The target was a DUF3842 family protein from Eubacteriales, or possibly one domain of it. Its binding site combined helical residues with neighbouring loops.

Target sequence: MRILLIDGQGGRMGKELCARILSRFPGVDLVCVGTNSMATAVMLKGGATAAATGENAICVCAKEADLIVGPIGIVIADSMLGEITPAMALAVAQSRAKKILLPTNRCNHLVAGIRDQTISVLLDDALEKMERLINDAGTCS

The binder was a 115-residue nanobody with this starting sequence: QVQLVESGGGLVQAGGSLRLSCAASGFTISGEYVYWYRQAPGKEREWVAAIFEDDDDIEYADSVKGRFTISRDNAKNTVYLQMNSLKPEDTAVYYCYVDDGYDYWGQGTQVTVSA

Numbering runs sequentially along each chain, without an antibody scheme. The site included target R12, K15, M38, A41, V42, K45 and I119 in helices, and Q9, G10, G11, N36, L81, E83, N105 and R106 in loops. All structures and binding changes described here were computed, not measured. Each trial mutated the parent sequence, meaning the best nanobody so far, and was compared with it.

Trial 1 tested Y102M in CDR3, where the tyrosine lay against target I119 and hydrogen-bonded to the backbone of target Q117. The modelled interaction was essentially unchanged, and the parent stayed. Methionine only grazed target T104, while binder E59 gained a salt bridge to target K45. The tyrosine's contacts appeared dispensable.

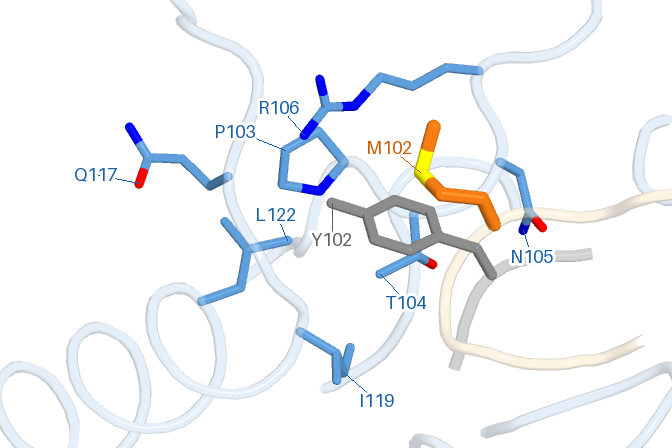
Y102M near target T104, Q117 and I119, with the old side chain in gray, the new one in orange and target residues in blue. Only one of the repeated predictions is pictured each time, with dashes for its possible hydrogen bonds; the text follows the consensus of the predictions, so the two can differ.

Trial 2 combined E59L/D100N. E59 in CDR2 had brushed target M38, and D100 in CDR3 had brushed target R12 and I119. The predicted effect was positive, and both mutations were carried forward. L59 packed against M38, N100 remained peripheral, and binder W47 gained a hydrogen bond to target S37. Leucine plausibly suited the nonpolar methionine better than a carboxylate did, although this trial could not separate the two mutations.

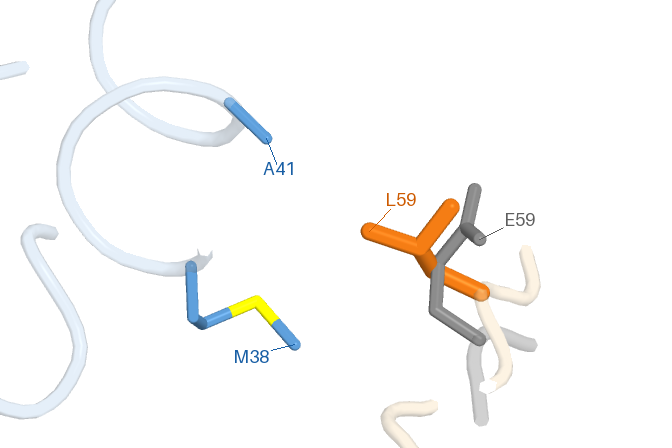
E59L beside target M38 and A41.

In trial 3, D99M replaced a CDR3 aspartate that rested on target G10 and R12 and hydrogen-bonded to the backbone of G11 and R12. The variant was far inferior by the score and was dropped. It could not be placed reliably on the target. A small carboxylate probably suited this glycine-rich turn, whose backbone hydrogen bonds a methionine side chain could not maintain.

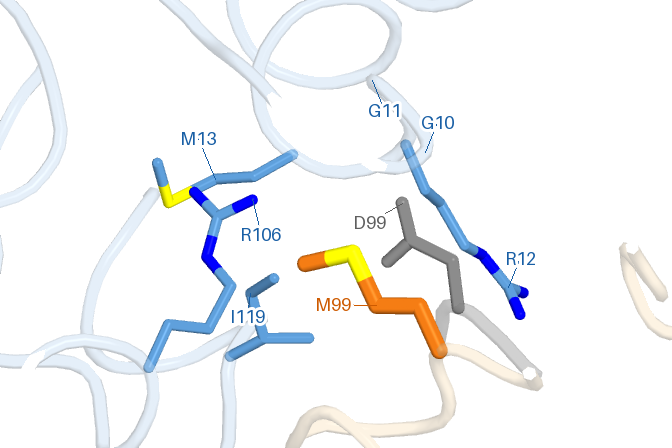
D99M with target G10, G11 and R12.

Trial 4 introduced Y33W in CDR1. The tyrosine contacted target R12, K15 and V42 and formed a hydrogen bond with K15. The modelled interaction became much weaker, so Y33 stayed. No dependable binding geometry emerged, perhaps because the larger indole neither fitted among these residues nor replaced the hydroxyl.

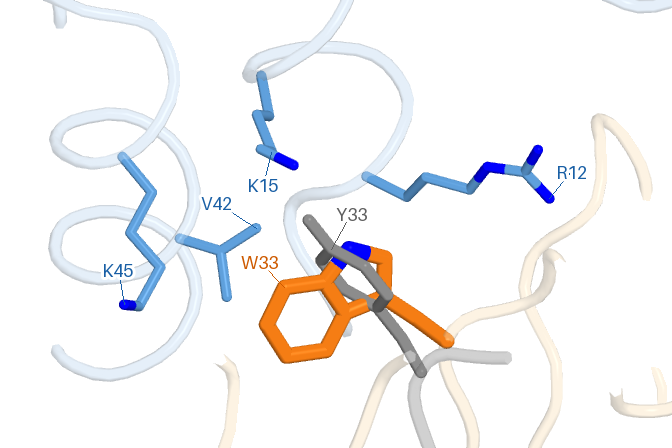
Y33W among target R12, K15, V42 and K45.

Trial 5 examined Y102H, at the tyrosine that now touched target T104 and I119 and bonded to the Q117 backbone. The predicted effect was neutral, leaving the parent in place. Histidine made only marginal contact with target N105, and binder W47 settled against target S37. As with methionine, giving up the tyrosine's contacts seemed to cost little.

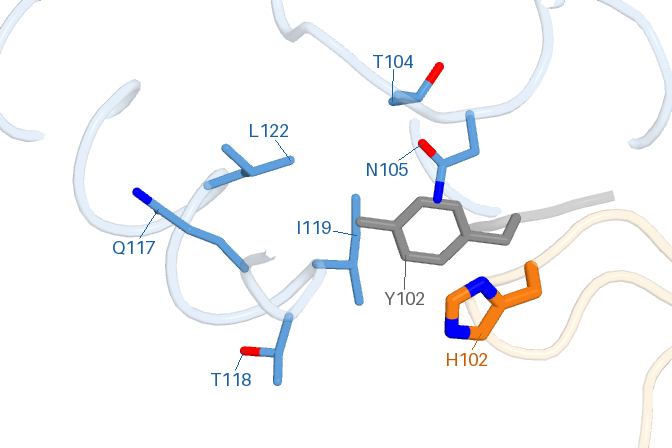
Y102H near target T104, N105, Q117 and I119.

Trial 6 paired Y33F/D103Y. Y33 packed against target R12, K15 and V42, hydrogen-bonding to K15, while D103 in CDR3 skimmed target Q9, N105 and R106. The pair was inferior by the score and was discarded. F33 kept the packing without the hydrogen bond, and Y103 leaned on Q9. Binder W47 lost its bond to target S37, and binder A50 its contact with target M38. The missing hydroxyl may have mattered, but so may the added bulk or lost charge at 103.

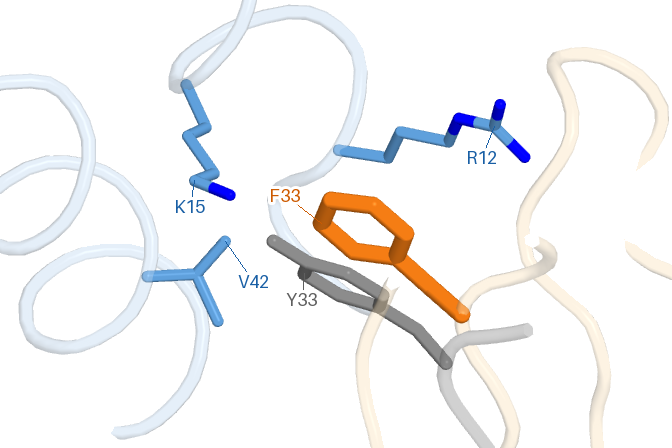
Y33F with target R12, K15 and V42.

In trial 7, Y35M altered a CDR1 tyrosine that lay on target G10 and M38 and hydrogen-bonded to the G10 backbone. The predicted effect was strongly negative, and the parent was retained. Methionine still touched both residues but made no hydrogen bond, suggesting that nonpolar contact alone was insufficient.

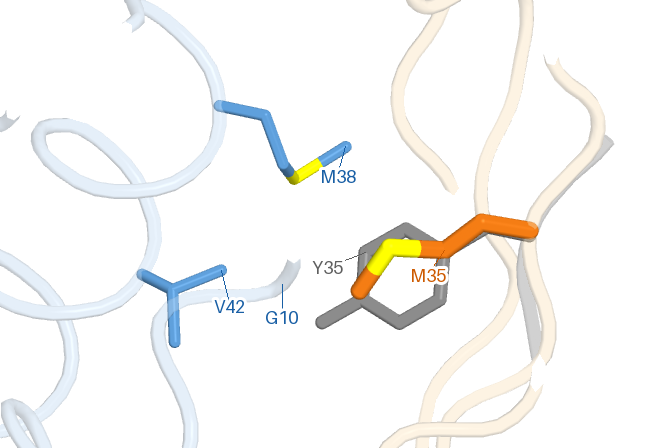
Y35M with target G10, M38 and V42.

Trial 8, Y35F, removed only the hydroxyl from the same tyrosine beside target G10 and M38. The modelled interaction weakened sharply, and the mutation was rejected. The ring still packed on both residues, but the bond to G10 disappeared, as did one between binder Y37 and the target Q9 backbone. The comparison pointed to the hydroxyl as the essential feature.

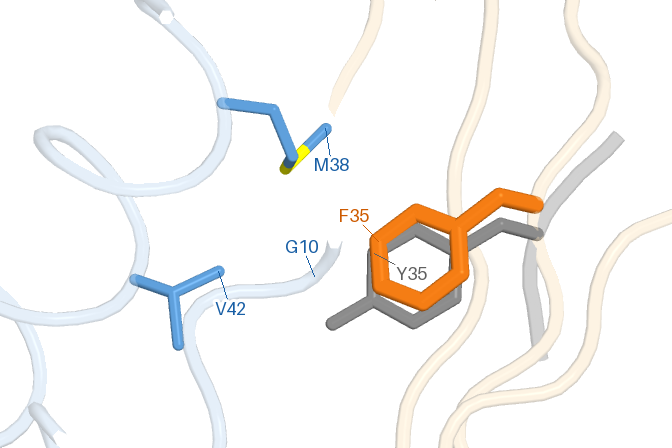
Y35F with target G10, M38 and V42.

Trial 9 made G31S at a CDR1 glycine that scarcely reached target R12. By the score, the variant was level with the parent, which was kept. Serine was just as marginal a contact, consistent with a position at the edge of the interface.

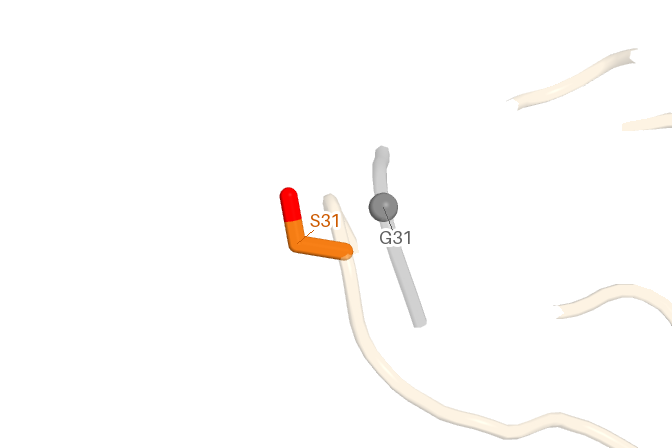
G31S, with no target residue close enough to be drawn.

Trial 10 tested F52M in CDR2, where the ring sat against target M38, V42 and K45. The modelled interaction got stronger, and M52 entered the parent sequence. Methionine kept V42 and K45 but left M38. Binder L59 gained contact with V42, while binder Y37 lost its bond to the target Q9 backbone. The slimmer, flexible side chain may have let L59 settle more closely onto the helix.

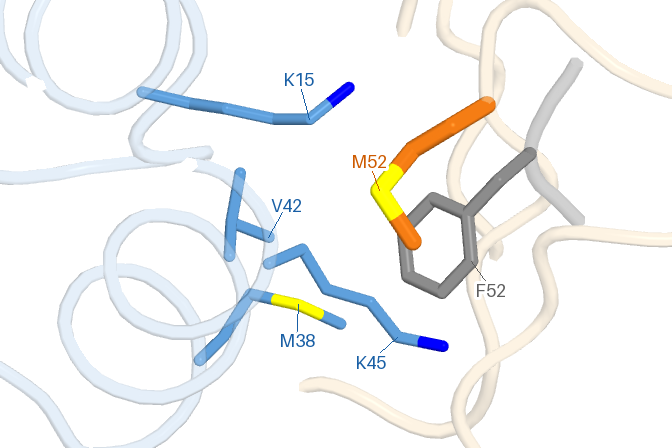
F52M with target M38, V42 and K45.

In trial 11, I58T changed a CDR2 isoleucine in slight contact with target K45. No appreciable effect was predicted, and I58 remained. Threonine touched K45 just as lightly, so polarity seemed to matter little here.

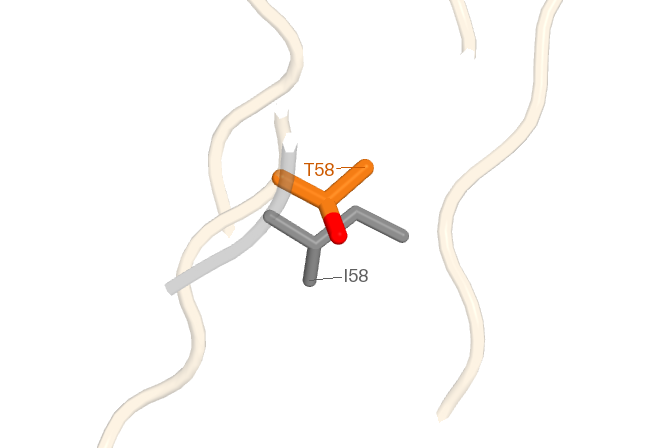
I58T, with no target residue near enough to be shown.

Trial 12 restored the starting glutamate with L59E. The leucine had been packing on target A41, V42 and K45. The predicted effect was negative, so L59 stayed. Glutamate contacted target M38 and formed a salt bridge with K45, but gave up A41 and V42. Binder Y102 reached target D116, and binder W47 lost its bond to target S37. Nonpolar coverage of this helix was apparently worth more than another ion pair, supporting a role for leucine in trial 2.

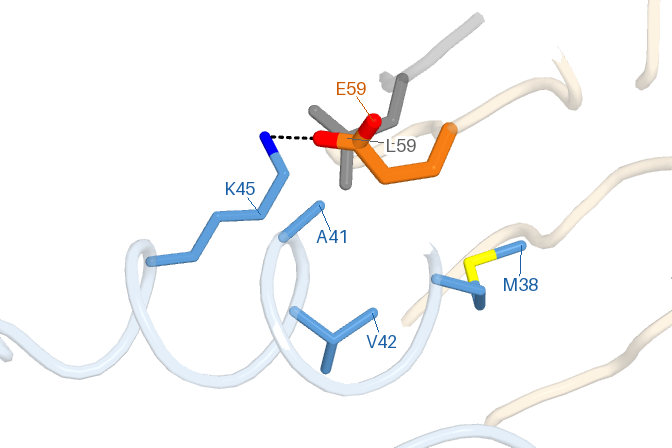
L59E with target M38, A41, V42 and K45.

Trial 13 applied Y35P to the tyrosine that contacted target M38 and bonded to the G10 backbone. This variant was markedly inferior by the score and was set aside. Its position on the target was uncertain. Like methionine and phenylalanine, proline lacked the hydroxyl, and it may also have distorted the binder's backbone.

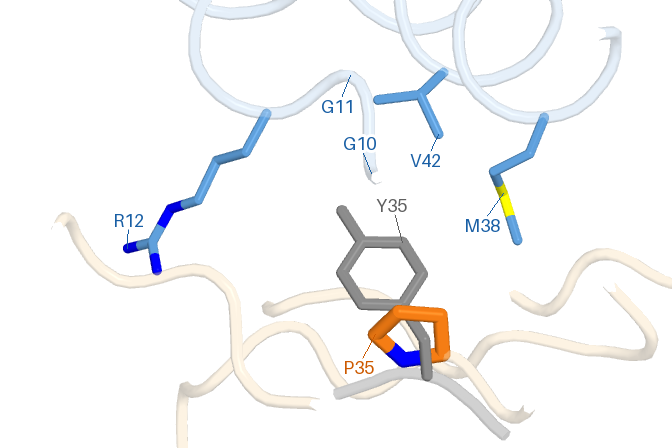
Y35P with target G10, G11, R12 and M38.

In trial 14, E32D shortened a CDR1 side chain that formed a salt bridge with target R12. The result was superior by the score and became the parent sequence. Aspartate only grazed R12. Elsewhere, binder R45 gained contact with target L81, and binder W47 packed on target Q9 and N36 while losing its bond to S37. The local contacts did not explain the gain, though a small shift of the whole nanobody might have contributed.

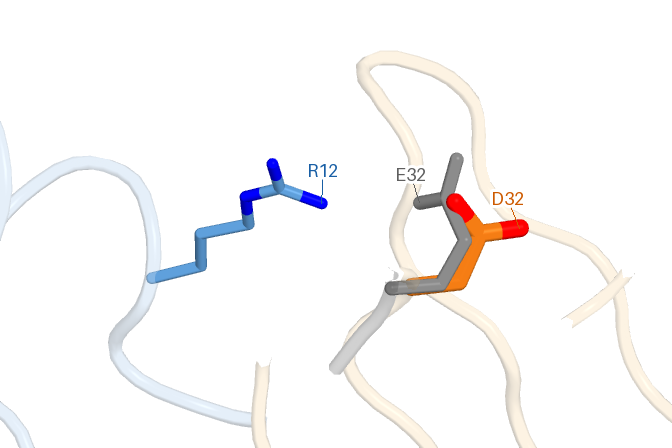
E32D beside target R12.

Trial 15 repeated I58T in the updated parent, where the isoleucine had no consistent target contact. The modelled interaction held about steady, and the mutation was not adopted. Threonine brushed target K45, and binder D103 lost a salt bridge to target R106, apparently at little net cost.

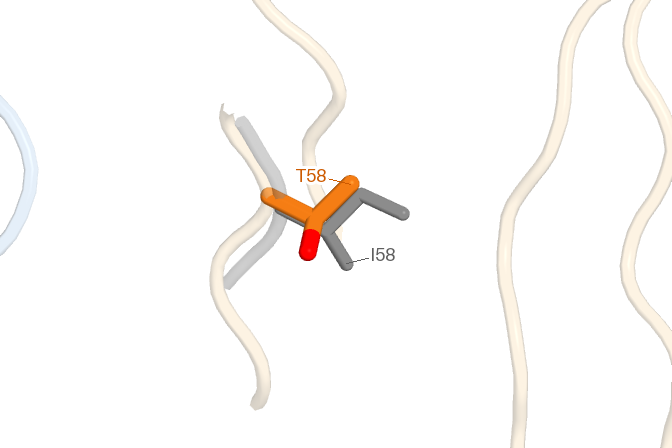
I58T in the updated parent, with no target residue within drawing range.

Trial 16 combined D57M/L59R in CDR2. D57 packed against target K45 and formed a salt bridge with it, while L59 covered target M38, A41, V42 and K45. A large negative effect was predicted, and neither mutation was kept. No reliable arrangement of the complex was obtained. Removing an acid and adding a positive charge beside K45 was probably unfavorable, as was losing the leucine, but the individual contributions were unresolved.

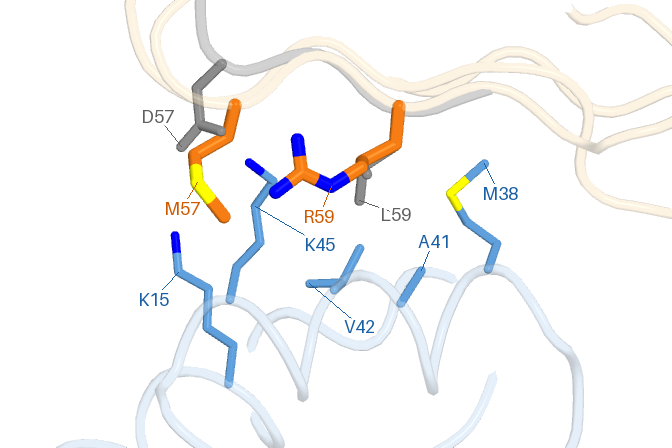
D57M/L59R laid onto the parent's pose, with target M38, A41, V42 and K45.

The best design came from trial 14 and carried E32D/F52M/E59L/D100N. It was far superior to the start by the score, and its interface was predicted with confidence.

Final sequence: QVQLVESGGGLVQAGGSLRLSCAASGFTISGDYVYWYRQAPGKEREWVAAIMEDDDDILYADSVKGRFTISRDNAKNTVYLQMNSLKPEDTAVYYCYVDNGYDYWGQGTQVTVSA

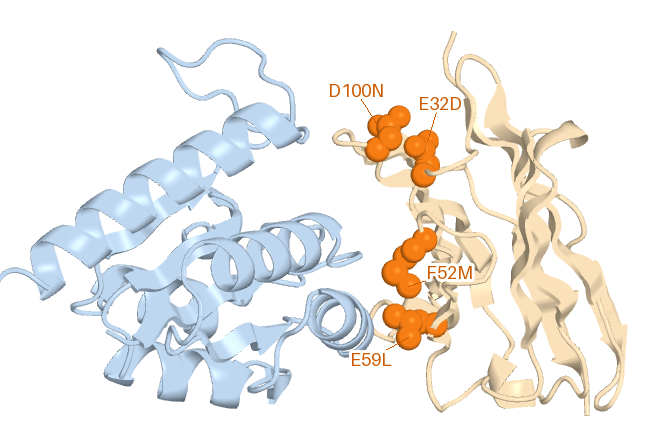
The final complex, with the target in pale blue, the binder in pale orange and side chains differing from the start as orange spheres.

Overall, the predictions favored precise polar contacts around target G10 to K15: tyrosine at binder position 35 for the G10 backbone, tyrosine at 33 for K15, and aspartate at 99 against R12. On the helix bearing target M38, A41, V42 and K45, they favored aliphatic side chains, methionine at 52 and leucine at 59, alongside D57 paired with K45. Binder R45 and W105 on target L81, and W47 on target Q9, N36, M38 and E83, completed the framework contacts but were not varied. Aspartate was preferred to glutamate at 32, while 31, 58 and 102 tolerated the substitutions tried. The changes to avoid were loss of the Y35 hydroxyl, tryptophan at 33, methionine at 99 and, probably, either charge at 59.